Mutating a nanobody against an AbiEii/AbiGii toxin family nucleotidyl transferase

The target is a nucleotidyl transferase of the AbiEii/AbiGii toxin family from Pseudomonadota: MFYLDLFSALARHKVAYALIGGLAVSLHGVERATMDIDISVALAPDNLAALVEASRELGLVPVLPVPLENLGDPGLLRRWHEERHMEAFALRAPGLAGVTIDVLPFPPVDFAAMNGRAIVFDIGGVPVRVAAIDDLIALKRAVARPIDLADIDHLTRIKEQGA

The starting nanobody, numbered sequentially along its chain, is: EVQLQASGGGLVQPGGSLRLSCAASGIIFSDYNMSWYRQAPGKQREVVATIDTDGTTGYQDSVEGRFTISRDMAKNTVYLQMNSLKPEDTAVYFCNARTYRHGIFSYWGQGTQVTVSS

The two are predicted to dock like this:
Amino acid sequence: MFYLDLFSALARHKVAYALIGGLAVSLHGVERATMDIDISVALAPDNLAALVEASRELGLVPVLPVPLENLGDPGLLRRWHEERHMEAFALRAPGLAGVTIDVLPFPPVDFAAMNGRAIVFDIGGVPVRVAAIDDLIALKRAVARPIDLADIDHLTRIKEQGA
Amino acid sequence: EVQLQASGGGLVQPGGSLRLSCAASGIIFSDYNMSWYRQAPGKQREVVATIDTDGTTGYQDSVEGRFTISRDMAKNTVYLQMNSLKPEDTAVYFCNARTYRHGIFSYWGQGTQVTVSS
Repeated sequence: MFYLDLFSALARHKVAYALIGGLAVSLHGVERATMDIDISVALAPDNLAALVEASRELGLVPVLPVPLENLGDPGLLRRWHEERHMEAFALRAPGLAGVTIDVLPFPPVDFAAMNGRAIVFDIGGVPVRVAAIDDLIALKRAVARPIDLADIDHLTRIKEQGA
Repeated sequence: EVQLQASGGGLVQPGGSLRLSCAASGIIFSDYNMSWYRQAPGKQREVVATIDTDGTTGYQDSVEGRFTISRDMAKNTVYLQMNSLKPEDTAVYFCNARTYRHGIFSYWGQGTQVTVSS
């Protein structure tokens, strides 16, 4: 329910994004639970402004004690990445404990290329842009937590079955 | 203020062993996933082994069975025991601390060189 509201808002505001992480893995057909939503986004200032507007419409607030408008500043995001070791700018939905939206501005896979390969799923009439299996595998190899390695195994099997 | 001090690299013959150590300071060690990465000349940095906050481990296929990641919570130190070393293991090895609290934050140590040659 909230997930459809999120992706609907992203579509209405024409945000260039790709869904990654565990929810993306689930949409490719891997059976696993996840509460978090991970997206990578284009860093063009107008795209980040659209993301801020979609986030404001949904009532999303940063997990860090900073203004939501900071998400719209690519220079600030780069400084935080370089100086504060930030890999994701996290948002939360008020009233949905445990649900976060992690925005990854500097993914280890080039965003433009990943977005060009993204697959659009229709989920209840809402378009959801999902990173391709190979890009998800590359992202997960860069981190390689045990769950990421398990996801790689499952995604590899799905890719081989559907080839 | 976060510091990750990696050590234990060196020159070793094929089939030999090395133990890498990474001492962490400036973090709540129990909140961080600890990992070892490596980078060979002309190649991208790649993950070698990880240990999660709950102690669960993961390994790259090419090192599984030969390498063991472990940690000492009292010393805030993560280890990589490297057995049956091969020339293709030659790389600079880096430790990494990554947390998922309040966003995603990641810290890197200085590398330690491992060279496997006869």

Nothing here is measured in a laboratory: the structures are computed, and each effect is judged from a model's prediction of the interface.

Problem: In round 1, what happens when the nanobody's Asn33 in CDR1 changes to Asp and its Gly58 in CDR2 to Ser?

Solution: The pair is predicted to boost binding. Position 33 only grazes the target's Arg145, before and after. Gly58 hardly reaches the target's Pro146 and Leu149, whereas Ser58 rests against both and hydrogen bonds to the backbone of Ala144. Meanwhile, the binder's Asp52 loses its packing against Pro146. Serine's small polar side chain plausibly fills a gap, but neither mutation is tested alone, so the credit belongs to the pair. This design becomes the parent, the one on which new mutations are made and judged.

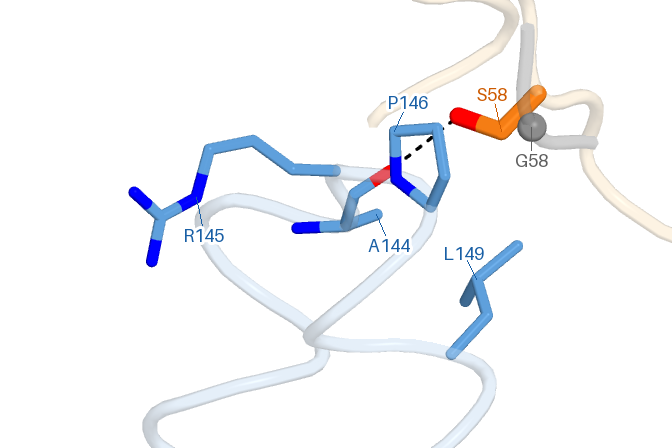
Gly58 to Ser beside the target's Ala144, Arg145, Pro146 and Leu149, with the old residue gray, the new one orange and the target blue. Only one of the repeated predictions is pictured each time, with dashes for its possible hydrogen bonds; the text counts only contacts that most of the models share.

Problem: Round 2 changes Gly103 to Trp and Phe105 to Leu in CDR3. How does the design respond?

Solution: It is expected to be a far weaker binder, and the parent stays. Gly103 sits at the edge of contact with the target's Ala88 and Ala90, while Phe105 lies against its His85 and Met86. The variant cannot be placed reliably, so its contacts are unknown. Tryptophan may crowd the loop, or leucine may be a poor substitute for a flat ring.

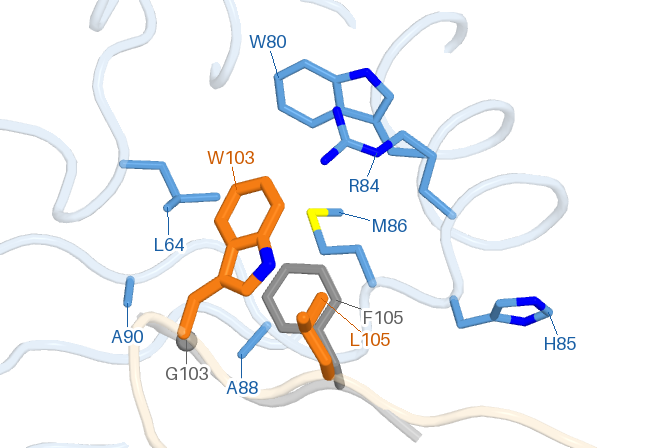
Gly103 to Trp and Phe105 to Leu, with the target's residues including His85, Met86, Ala88 and Ala90.

Problem: What follows from Tyr100 to Thr with Tyr107 to His, both in CDR3, in round 3?

Solution: These mutations are predicted to diminish binding sharply and are dropped. In the parent, Tyr100 packs against the target's Arg145 and hydrogen bonds to it, and Tyr107 leans on the target's His85. No dependable complex emerges for the variant. Both replacements are smaller, but this round cannot say which matters.

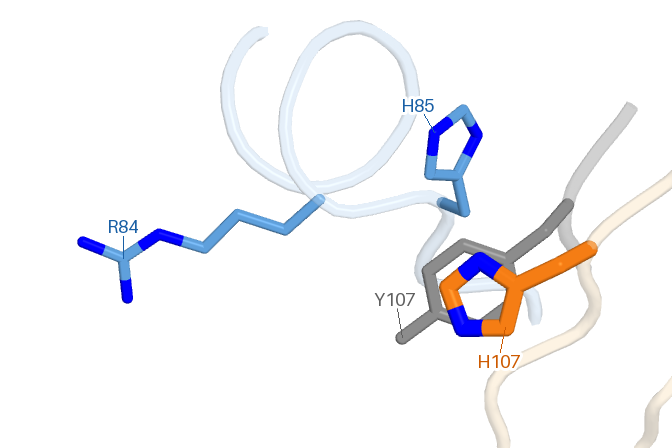
Tyr107 to His near the target's Arg84 and His85.

Problem: Round 4 pairs Arg98 to Ser with Ser106 to Thr, again in CDR3. What is the effect?

Solution: A much weaker binder is expected, so the parent is kept. Arg98 lies against the target's Val143. Ser106 makes a backbone-to-backbone hydrogen bond with the target's His85 and rests on Glu87. The variant's position is uncertain. Serine may be too short to replace arginine, or threonine's branch may disturb the backbone pairing.

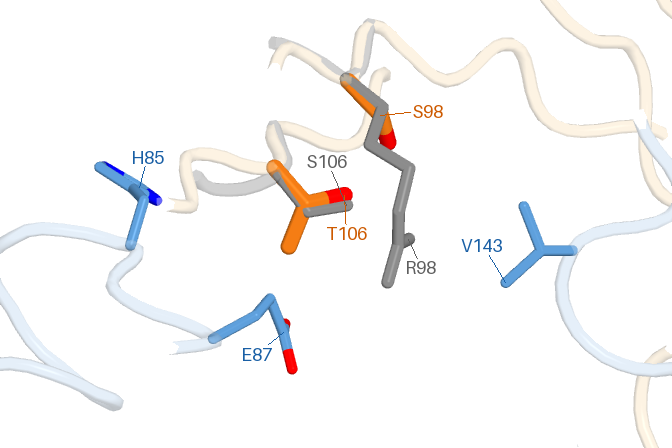
Arg98 to Ser and Ser106 to Thr, overlaid on the parent's pose by the target's His85, Glu87 and Val143.

Problem: What does Phe105 to Tyr do in round 5?

Solution: Predicted binding is essentially unchanged, and Phe105 stays. Tyrosine keeps the packing against the target's His85 and Met86 and also reaches Arg84. The site appears to accept either ring, though the added contact brings no clear benefit.

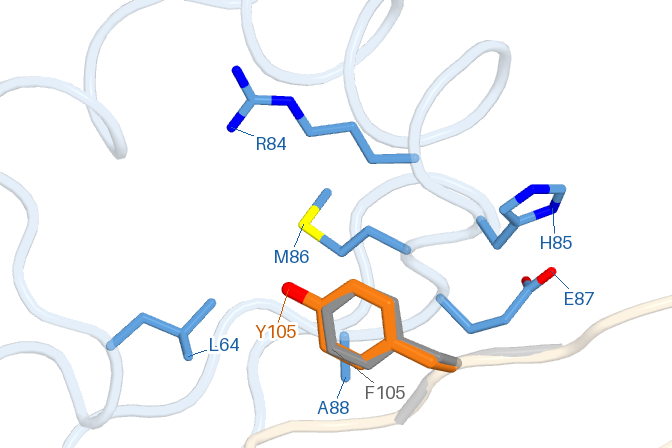
Phe105 to Tyr among the target's residues, including Arg84, His85 and Met86.

Problem: In round 6, how does Phe105 to His fare together with Ser106 to Asn?

Solution: Predicted binding falls steeply, and both are discarded. The parent uses these neighbors to grip the target from His85 to Glu87, whereas the variant has no convincing docked arrangement. Histidine is smaller and more polar than the rings tolerated at 105, and asparagine is bulkier than serine. Either could be responsible.

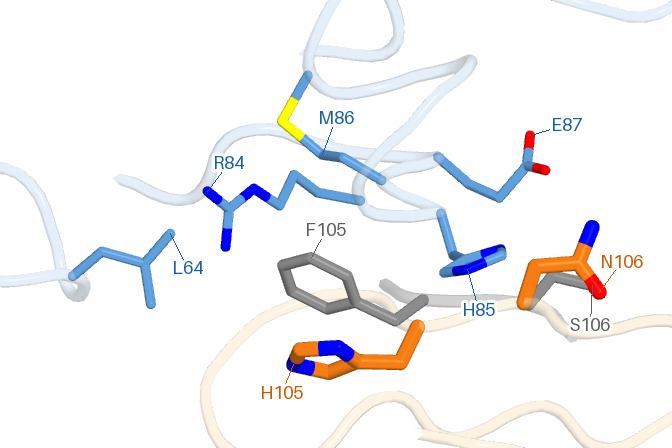
Phe105 to His and Ser106 to Asn, overlaid on the parent's pose near the target's His85, Met86 and Glu87.

Problem: Round 7 makes a single mutation, Arg98 to Gln. What happens?

Solution: This alone is predicted to diminish binding greatly, so arginine stays. The parent's contact with the target's Val143 gives way to a complex too uncertain to interpret. Glutamine, like the serine in round 4, is shorter and uncharged, which suggests that arginine's reach, its charge or both matter here.

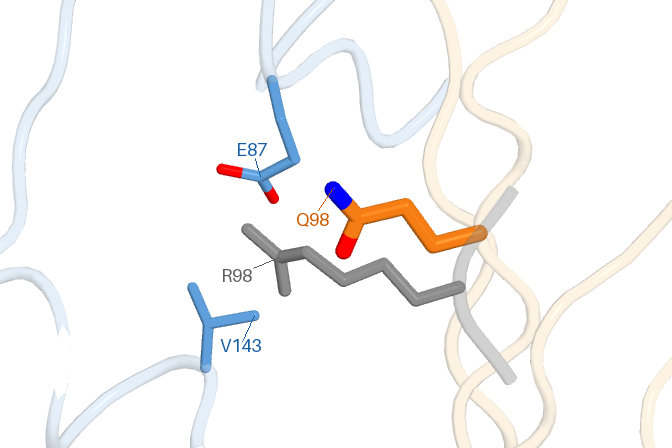
Arg98 to Gln with the target's Glu87 and Val143.

Problem: What does round 8 show for Tyr100 to Thr by itself?

Solution: The variant is expected to be a far weaker binder and is set aside. It yields no trustworthy placement, and threonine is probably too short to reproduce tyrosine's packing and hydrogen bond with the target's Arg145. This mutation could account for round 3 by itself, leaving the effect of His107 unknown.

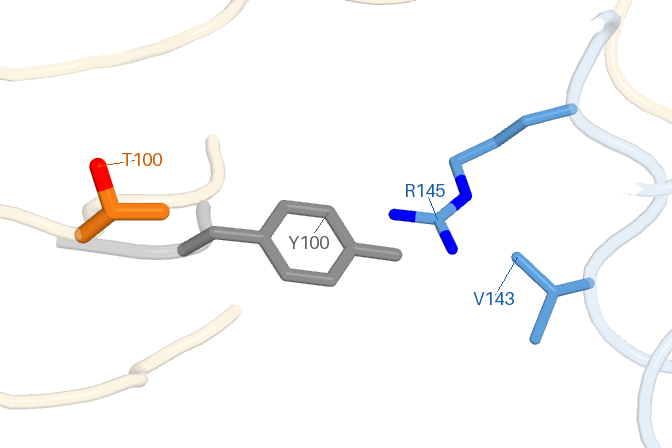
Tyr100 to Thr next to the target's Val143 and Arg145.

Problem: Round 9 combines His102 to Asp with Tyr107 to Ile in CDR3. Where does that lead?

Solution: The combination is predicted to diminish binding severely, and the parent remains. His102 rests on the target's Val63 and Tyr107 on its His85, but the variant's contacts cannot be established. A carboxylate may suit the nonpolar valine poorly, or branched isoleucine may fit histidine less well than a ring does.

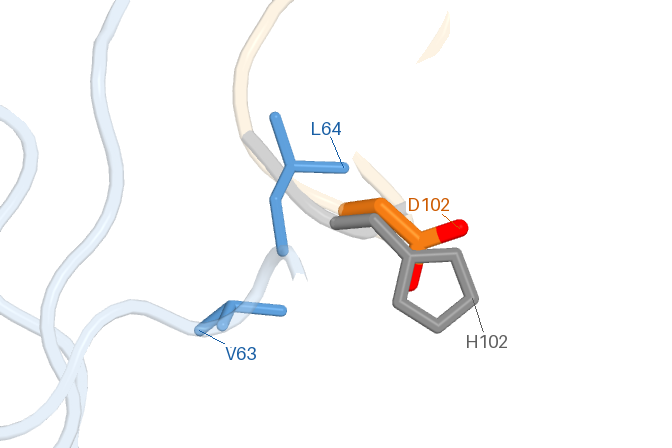
His102 to Asp beside the target's Val63 and Leu64.

Problem: How does the nanobody take Tyr100 to Gly in round 10?

Solution: Expect a much weaker binder, so Tyr100 is retained. Glycine has no side chain to pack against or hydrogen bond with the target's Arg145, and the model finds no reliable fit. Glycine may also loosen the loop, though the similar result with threonine points to the missing tyrosine side chain.

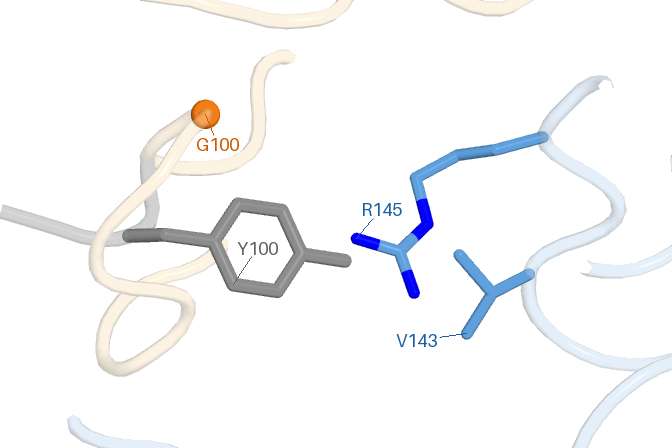
Tyr100 to Gly, overlaid on the parent's pose by the target's Val143 and Arg145.

Problem: Round 11 changes Thr56 to Lys in CDR2. What is the result?

Solution: Lysine is predicted to boost binding, and this design becomes the parent. Thr56 packs against the target's Pro146, while Lys56 only brushes it. The contacts therefore do not explain the gain.

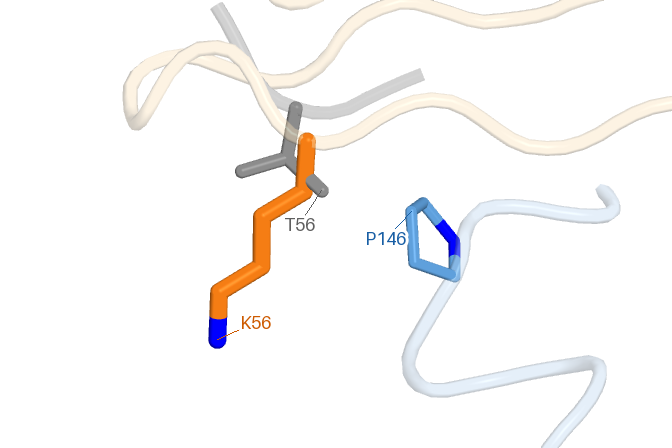
Thr56 to Lys near the target's Pro146.

Problem: With Lys56 in place, what does Tyr100 to Gly do in round 12?

Solution: It is again predicted to diminish binding drastically and is not kept. The side chain that engages the target's Arg145 is gone, and the complex is once more uncertain. The change in CDR2 apparently cannot compensate.

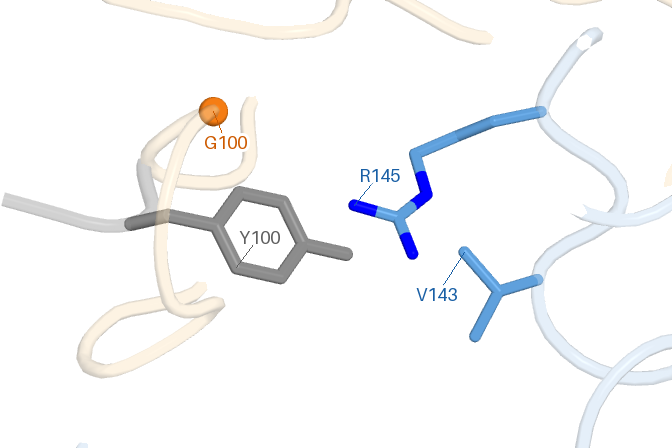
Tyr100 to Gly, overlaid on the Lys56 parent's pose with the target's Val143 and Arg145.

Problem: What comes of Asp52 to Thr, in CDR2, in round 13?

Solution: The variant is expected to be a stronger binder and takes over as parent. Asp52 scarcely meets the target's Pro146, while Thr52 packs against both Pro146 and Arg145. An acid might seem a natural partner for arginine, but the aspartate forms no salt bridge there. Threonine's methyl group probably suits the proline ring and the nonpolar parts of arginine better.

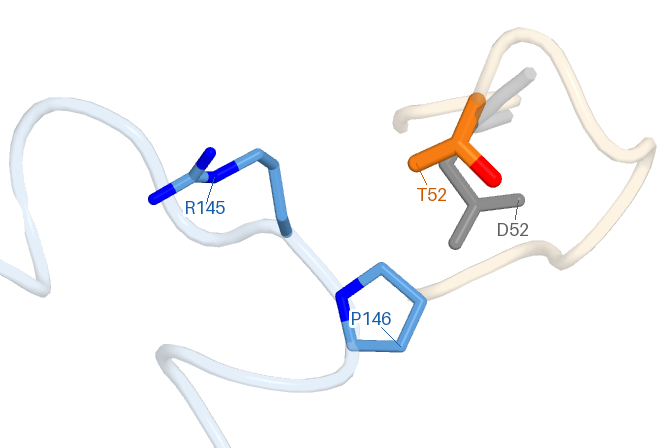
Asp52 to Thr beside the target's Arg145 and Pro146.

Problem: In round 14, what is the effect of His102 to Met?

Solution: Predicted binding holds about level, so His102 stays. Methionine preserves the contact with the target's Val63 and extends to Leu64. This nonpolar patch seems to tolerate a flexible hydrophobic side chain without rewarding the extra contact.

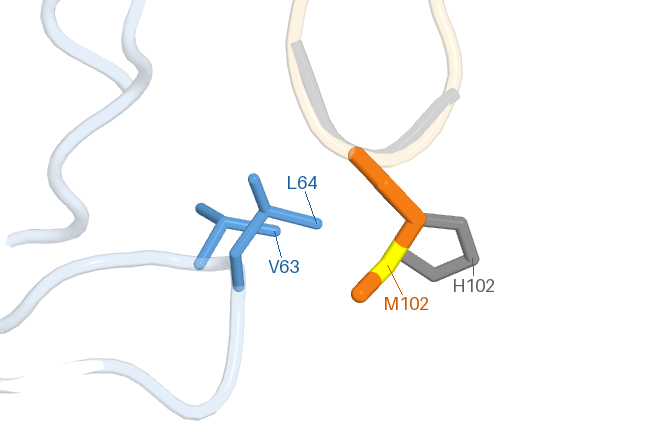
Histidine-to-methionine mutation at position 102, by the target's Val63 and Leu64.

Problem: Round 15 joins Tyr100 to Glu with Tyr107 to Gly. How does this design fare?

Solution: A far weaker binder is expected, and the parent stands. The rings that meet the target's Arg145 and His85 are both removed, and no credible complex is found. Glutamate could in principle pair with arginine, but it does not rescue this variant. The loss fits the other results at position 100, although Gly107 may contribute.

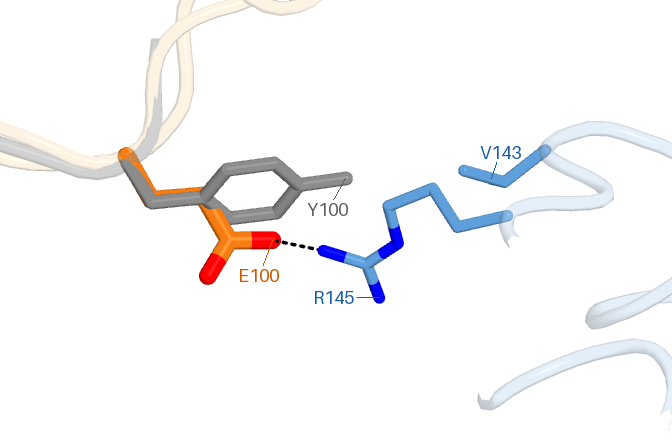
Tyr100 to Glu near the target's Val143 and Arg145.

The best design overall comes from round 13 and carries Asn33 to Asp, Asp52 to Thr, Thr56 to Lys and Gly58 to Ser. It is predicted to be a far stronger binder than the starting nanobody, with a confidently modelled interface. Its sequence is: EVQLQASGGGLVQPGGSLRLSCAASGIIFSDYDMSWYRQAPGKQREVVATITTDGKTSYQDSVEGRFTISRDMAKNTVYLQMNSLKPEDTAVYFCNARTYRHGIFSYWGQGTQVTVSS

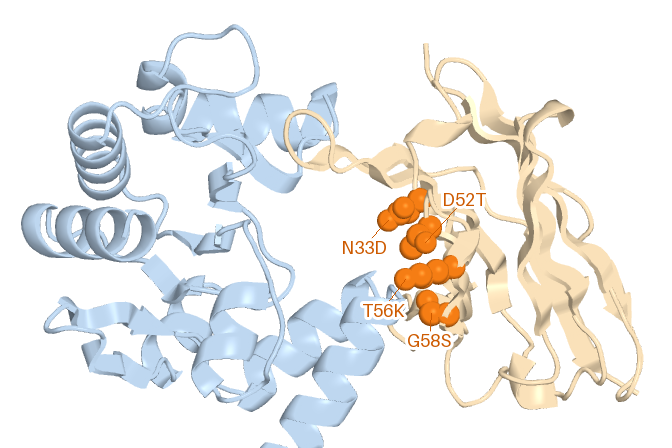
The whole final complex, with the target pale blue, the binder pale orange and the side chains that differ from the start as orange spheres.

What, then, does this target want? Along its stretch from His85 to Ala88, the predictions favor the original CDR3. The binder's Ile104 pairs its backbone with Glu87 and Ala88, and Ser106 does so with His85 while also hydrogen bonding to Glu87. Phe or Tyr suits position 105 against His85 and Met86, Tyr107 rests on His85, and His or Met suits position 102 against Val63. Other substitutions at 102, 103 and 105 to 107 lose only in pairs, so they call for caution without any one being singled out.

Along the target's stretch from Ala142 to Leu149, the predictions favor Tyr100 against Arg145, and long, positive Arg98 against Val143, where it also forms a salt bridge with Glu87 in the final model. Shortening either side chain is the clearest thing to avoid. The untested framework residues Tyr37 and Val47 meet Ala142 and Ala144, and Thr50 in CDR2 lies against Arg145. Around Pro146, the predictions favor compact, uncharged side chains: Thr52 for packing, and Ser58, introduced with Asp33, for packing and a hydrogen bond to the Ala144 backbone. They also favor Lys56, for reasons the contacts leave open.